Biochemist: The target is a bacterial antitoxin: MNQQITIEVSEQVWRRANILAQRNQSKPEHVLGEWLEETVSETQIEDLTDEEILALTENKFDDEQQNNFSLLLEHNREGTLNDERKRELDEMMRIYENGLLRKSKALRVAVERGLIAPLAG

The starting minibinder is: DPPPSPAAYMIADLFEFLGAWAEYLRGRPASPETISRFKERVLVLLSVVVFFVRLLRRRRRRRRRR

In silico complex, binder last:
């Protein structure tokens, strides 16, 4: 569940967020939120317990999510998505991307910790 | 048969990711920001794949002294 907060940032931080937001055609608030999430995600991955790391190595869409994602991609290829469905695909794409990045980092950490064999066979 | 290695799973995930992006990009204009996001994600995934491949190339059975 997303939280909304009000924070003070330095002029330098705000200026840099505005520059990137303009390049990405987004809002500086969005840029700041992404920076915070990326920082937490990196720290969180390396600080996770062995059990949490192993769980992340299995991260993926469940069957219902996968079916919906696949159907949206198929309709997108065919050019038959309306605007609402395009926004749904955009959201699912970001979730898929972020989930796969976390899984890949967890796999590297799991191997580094000796939790799984790096390359069996 | 032994189960596939983590490297094999990551390579399969990488191909699936590339396929998903190909379908995603077909239905819309590719903005510079979208292309940059794609490239960044691919580079991160490739770095993990390379990590596993390098471990495979360096891994070998211990042998008696020559």
């Amino acid at each position: 569940m997303n939280q909304q907060i009000t924070i003070e940032v330095s002029e330098q931080v705000w200026r840099r967020a505005n520059i990137l937001a303009q390049r990405n055609q987004s809002k500086p608030e969005h840029v700041l939120g992404e920076w915070l999430e990326e920082t937490v995600s990196e720290t969180q991955i390396e600080d996770l317990t062995d059990e949490e790391i192993l769980a992340l190595t299995e991260n993926k869409f469940d069957d219902e999510q996968q079916n919906n994602f696949s159907l949206l991609l198929e309709h997108n290829r065919e050019g038959t998505l309306n605007d609402e469905r395009k926004r749904e695909l955009d959201e699912m794409m970001r979730i898929y991307e972020n989930g796969l990045l976390r899984k890949s980092k967890a796999l590297r950490v799991a191997v580094e910790r000796g939790l799984i064999a790096p390359l069996a066979g | 048969d032994p189960p596939p290695s983590p490297a094999a799973y990551m390579i399969a995930d990488l191909f699936e990711f590339l396929g998903a992006w190909a379908e995603y990009l077909r239905g819309r204009p590719a903005s510079p920001e979208t292309i940059s996001r794609f490239k960044e994600r691919v580079l991160v995934l490739l770095s993990v794949v390379v990590f596993f491949v390098r471990l495979l190339r360096r891994r070998r059975r211990r042998r008696r002294r020559r």

Structural biologist: All the structures and binding effects here come from computation rather than measurement.

Biochemist: What do A20I and E40R do to the binder?

Structural biologist: They are predicted to improve binding, and this design becomes the parent sequence. In the binder's first helix, A20 reaches only the target's F69, while isoleucine also meets L73, M93 and Y96, plausibly filling a hydrophobic hollow. In the second helix, R40 gains a salt bridge to the target's E34. Either edit could be responsible.

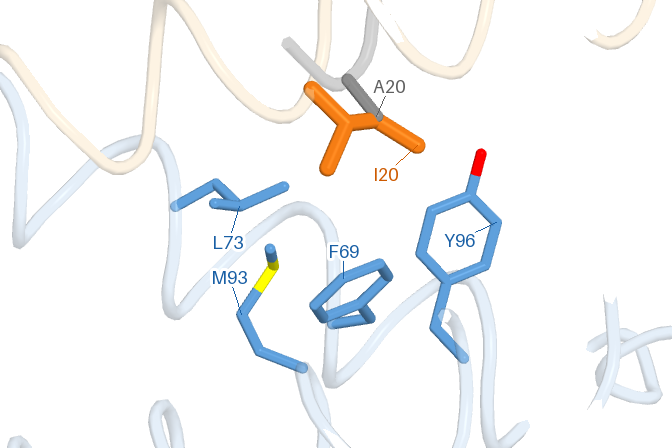
A20I beside F69, L73, M93 and Y96, with the old side chain gray, the new one orange and target residues blue. Each close-up shows one of several predicted models, with close polar atoms joined by dashes; the text goes by what most predictions agree on, which may be fewer bonds.

Biochemist: How about W21Y with F51R?

Structural biologist: The predicted effect is strongly negative, so the parent sequence stays. Tryptophan in the first helix spans the target's M93 and E97, but the smaller tyrosine keeps only M93. In the second helix, F51 lies against the target's R108 and E112, whereas arginine brings a positive charge near R108. Lost surface and repulsion could both contribute.

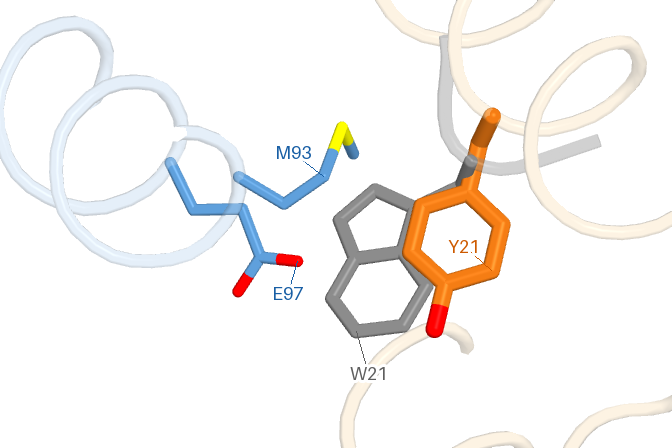
W21Y with the target's M93 and E97.

Biochemist: And V48I, L56E and R60L, all in the second helix?

Structural biologist: This design is expected to be a stronger binder and takes over as the parent sequence. I48 keeps valine's contact with the target's S104 and extends to K105, so its extra carbon may improve the fit. E56 gives up leucine's contact with the target's L119, and neither residue at 60 engages steadily here.

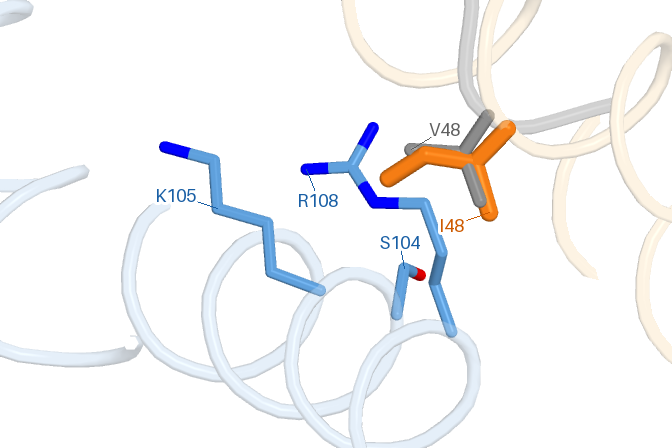
V48I near the target's S104, K105 and R108.

Biochemist: What happens with F17I and L45M?

Structural biologist: They are expected to reduce affinity sharply and are dropped. I17, in the first helix, still meets the target's Y96, E97 and L100, though without a broad aromatic face. In the second helix, L45 sits against the target's L100 and L101, which flexible methionine only grazes. I suspect a looser hydrophobic core.

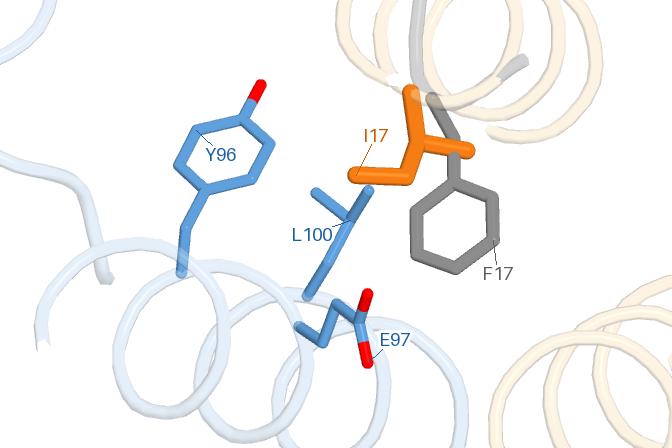
F17I among the target's Y96, E97 and L100.

Biochemist: What about S5W, R28Y and I48L?

Structural biologist: That design is predicted to bind more weakly, so we keep the parent sequence. In the loop between the binder's helices, Y28 trades arginine's salt bridge with the target's D90 for contact with K86. L48 shifts from the target's K105 toward R108, and W5, near the N-terminus, hardly engages despite its bulk. No single cause stands out.

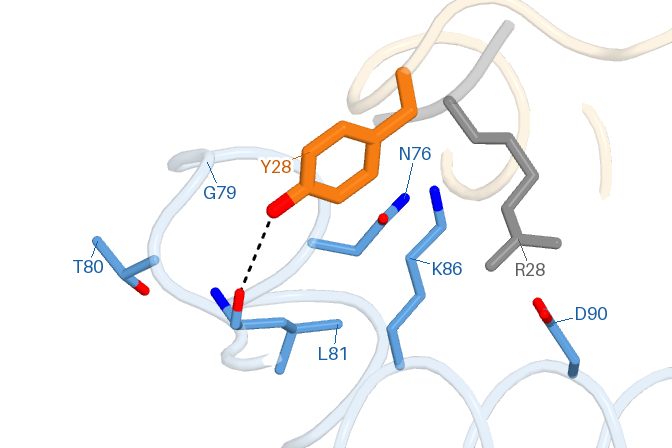
R28Y with nearby target residues, including N76, K86 and D90.

Biochemist: How do E23D and T34G fare?

Structural biologist: They are predicted to impair binding severely and are set aside. The contacts don't explain it: D23, in the first helix, retains the salt bridge to the target's R77 and the backbone hydrogen bond with N76, while position 34 has no steady partner either way. Glycine may destabilize the second helix, and aspartate also suits helices less than glutamate does.

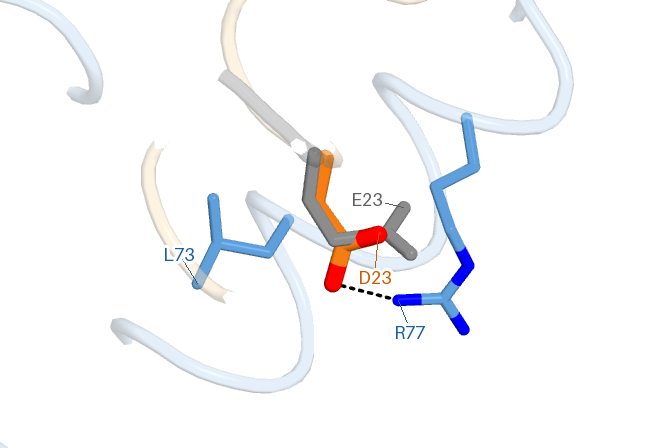
E23D beside the target's L73 and R77.

Biochemist: What comes of Y9R, R26K and R28I?

Structural biologist: Together they are expected to enhance affinity, giving us a new parent sequence. Y9, early in the first helix, has no steady partner. Arginine there forms a salt bridge with the target's E58, hydrogen-bonds to the T57 backbone and touches L107, though it also nears the positive K103. K26 settles against the target's R77, while I28 forfeits the D90 salt bridge. R9 is the likeliest contributor, but it isn't tested alone.

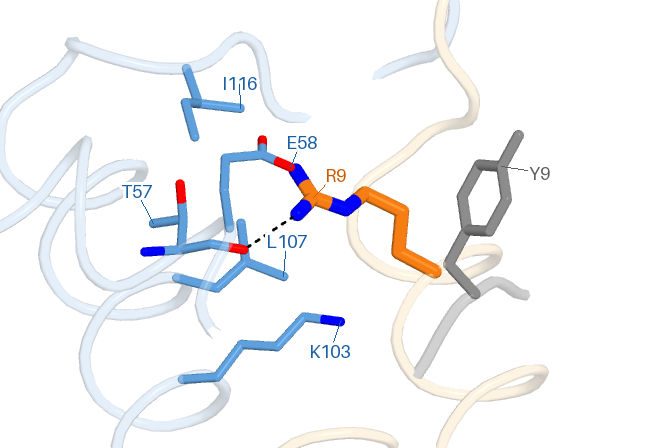
Y9R among the target's T57, E58, K103, L107 and I116.

Biochemist: And I28A, R37F and R63Q?

Structural biologist: A much weaker binder is expected, and the parent sequence stands. R37, in the second helix, lies along the target's R94 and forms a salt bridge with E97; phenylalanine holds neither. That pairing seems to be worth the like charge nearby. However, A28 also loses a faint contact with the target's N76, and Q63 loosens from L119.

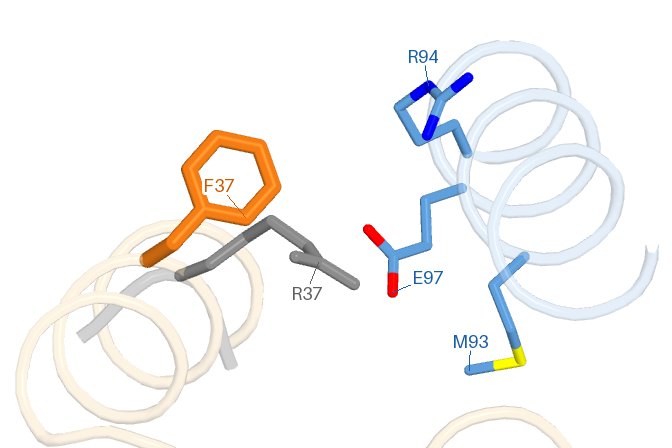
R37F near the target's M93, R94 and E97.

Biochemist: What about Y24K and G27K, at the end of the first helix?

Structural biologist: The predicted effect is negative and large, so neither is kept. Y24 touches the target's L89 and M93 and hydrogen-bonds to D90. Lysine makes a salt bridge with D90 but loses L89 and a backbone hydrogen bond with N76. K27 adds contact with the target's N76 and R77, although its charge may be unwelcome there. The new contacts apparently cannot replace the ring.

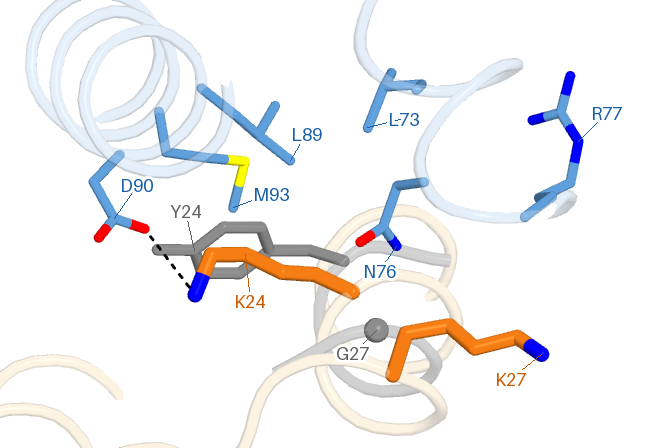
Y24K and G27K with the target's L73, N76, R77, L89, D90 and M93.

Biochemist: How does the binder respond to E16M and L45Y?

Structural biologist: It is predicted to bind far more weakly, and both edits are discarded. Position 16 just brushes the target's Y96 either way. Y45 keeps the target's L100 and L101 and adds S104, yet the binder's P6 and R9 lose the target's L107. Given the methionine result, this spot may need leucine's particular shape.

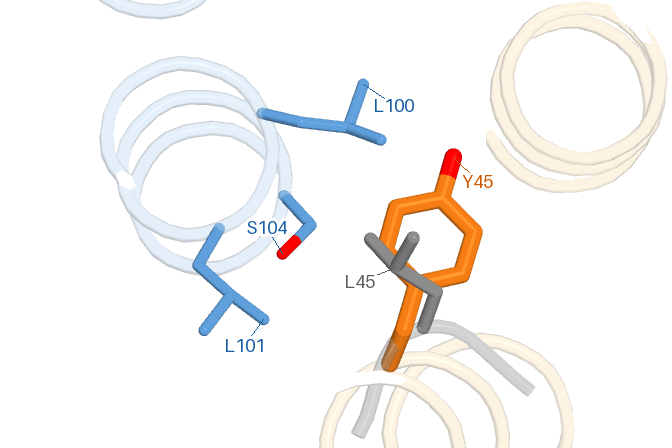
L45Y against the target's L100, L101 and S104.

Biochemist: What if F51R is paired with R59L?

Structural biologist: Predicted binding is essentially unchanged, so the parent sequence stays. This time R51 rests against the target's R108 and forms a salt bridge with E112, while L59 preserves arginine's contacts with the target's P118 and L119. That casts suspicion on W21Y in the earlier pairing, although the background sequence and the contacts of R51 differ.

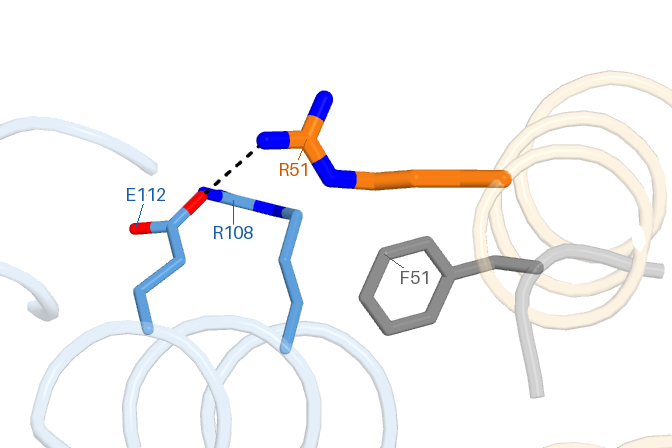
F51R with the target's R108 and E112.

Biochemist: And P6A, W21K and L25F, in the first helix?

Structural biologist: They are expected to reduce affinity greatly and are not adopted. The complex can't be placed reliably, so the new contacts are unknown. In the parent sequence, P6 nestles among the target's L107, V111, A117 and P118, W21 covers M93 and E97, and L25 has no steady partner. Removing the proline and tryptophan plausibly costs hydrophobic support in both regions.

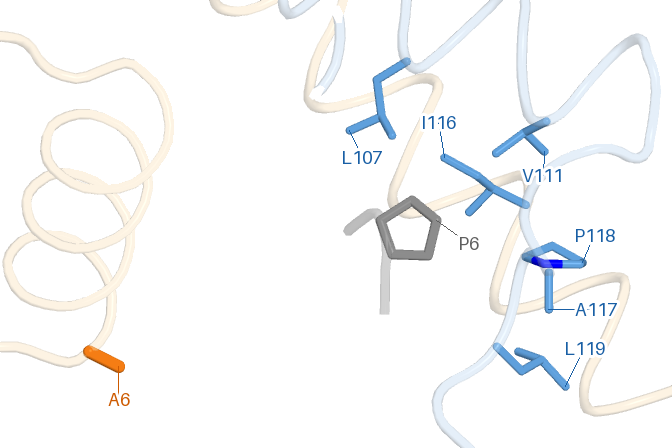
P6A laid onto the parent sequence's pose, near target residues including L107, V111, A117 and P118.

Biochemist: What do E16H, I20V and R63V change?

Structural biologist: The predicted effect is roughly neutral, and we stay with the parent sequence. H16 gains a hydrogen bond to the target's Y96. The shorter V20 loses the target's L73 but keeps F69, M93 and Y96, and V63, near the C-terminus, lets go of L119. The gain and losses may cancel, or each may matter little.

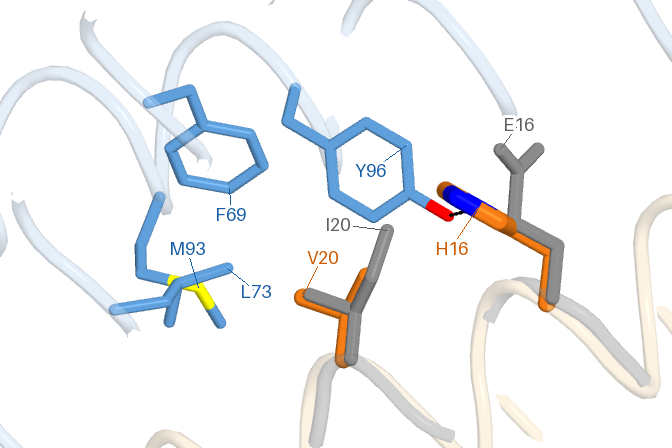
I20V and E16H with the target's F69, L73, M93 and Y96.

Biochemist: How about P6G, D13E and Y24L?

Structural biologist: That combination is predicted to impair binding heavily and is left behind. G6 makes a backbone hydrogen bond with the target's A117 but sheds proline's nonpolar contacts and rigidity. L24 keeps the target's L89 and M93 yet cannot hydrogen-bond to D90. E13 preserves the salt bridge to the target's K103, so I suspect the other two edits.

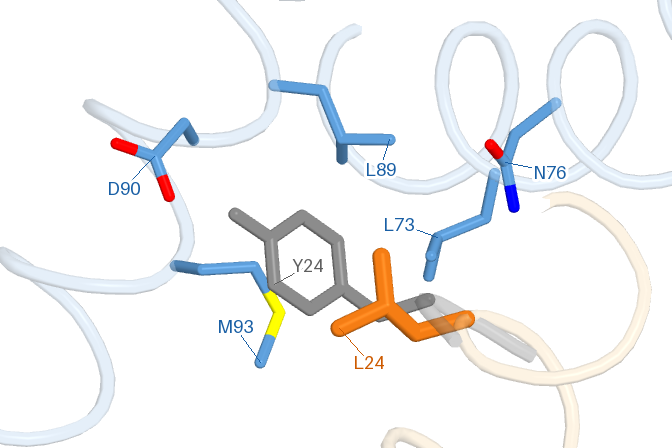
Y24L among the target's L73, N76, L89, D90 and M93.

Biochemist: And G27D, F52L and R59G?

Structural biologist: Affinity is expected to stay about level, so the parent sequence remains. D27 gains a salt bridge with the target's K86. In the second helix, L52 keeps the target's L107 and V111 but loses R108, while G59 retains only a trace of contact with L119. Leucine may supply enough hydrophobic surface at 52, or the salt bridge may compensate.

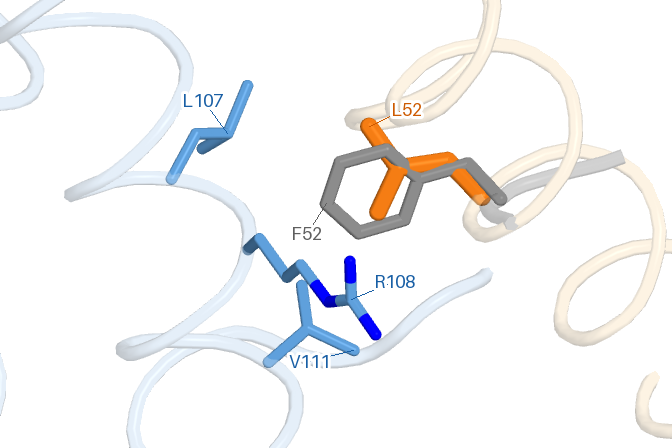
F52L beside the target's L107, R108 and V111.

Biochemist: What is the outcome of P3R, F17L and E56K?

Structural biologist: The design is expected to be a weaker binder and isn't carried forward. R3, in the N-terminal loop, forms a salt bridge with the target's E58, and K56 touches L119, as glutamate does in the parent sequence. L17 still meets the target's Y96 and L100 but loses a backbone hydrogen bond with Y96. Alongside the isoleucine result, this suggests a preference for phenylalanine at 17.

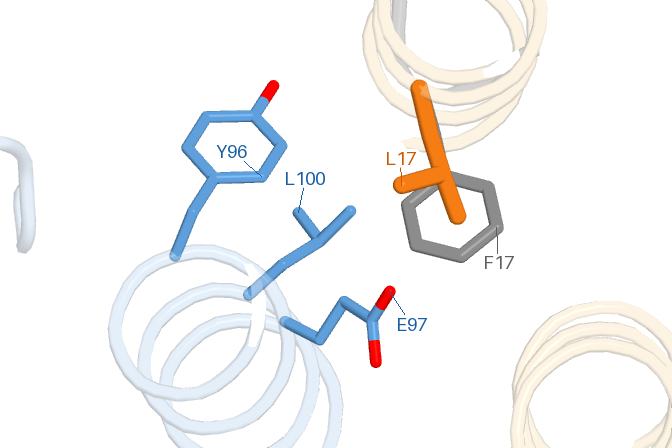
F17L with the target's Y96, E97 and L100.

Biochemist: Which design is best overall?

Structural biologist: The one carrying Y9R, A20I, R26K, R28I, E40R, V48I, L56E and R60L, which is predicted to bind much more tightly than the starting design, with a confidently modelled interface.

Its sequence is: DPPPSPAARMIADLFEFLGIWAEYLKGIPASPETISRFKRRVLVLLSIVVFFVRLERRRLRRRRRR

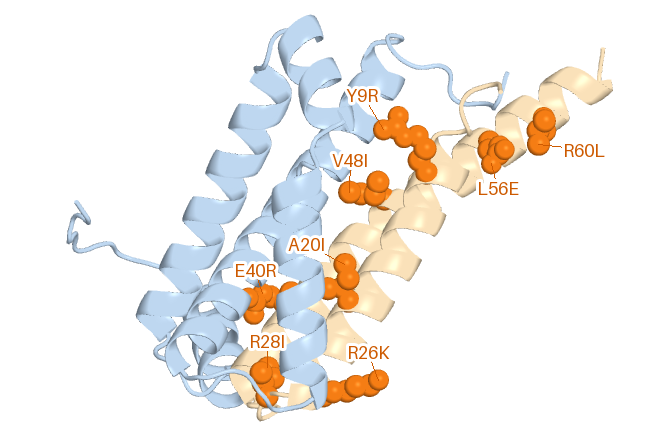
The final complex, with the target pale blue, the binder pale orange and side chains that differ from the start as orange spheres.

Biochemist: So what does this target want from a binder?

Structural biologist: The predictions favor a hydrophobic face flanked by matched charges, though grouped edits make each preference an inference. The binder's F17, W21 and Y24 supply aromatic rings along the target's helix from L89 to L100, with isoleucine or perhaps valine at 20. In the second helix, L45 covers the target's L100 and L101, I48 meets S104, and a hydrophobic residue at 52 joins P6 around L107 and V111.

For charge, they favor binder arginines at 9 and 37, facing the target's E58 and E97, and acidic D13 and E23, facing K103 and R77. Binder positions 51 and 59 look more forgiving. Avoid shrinking the rings at 17, 21 and 24, replacing P6, L45 or R37, or putting glycine at 34, and don't expect a new salt bridge to make up for lost packing in the core.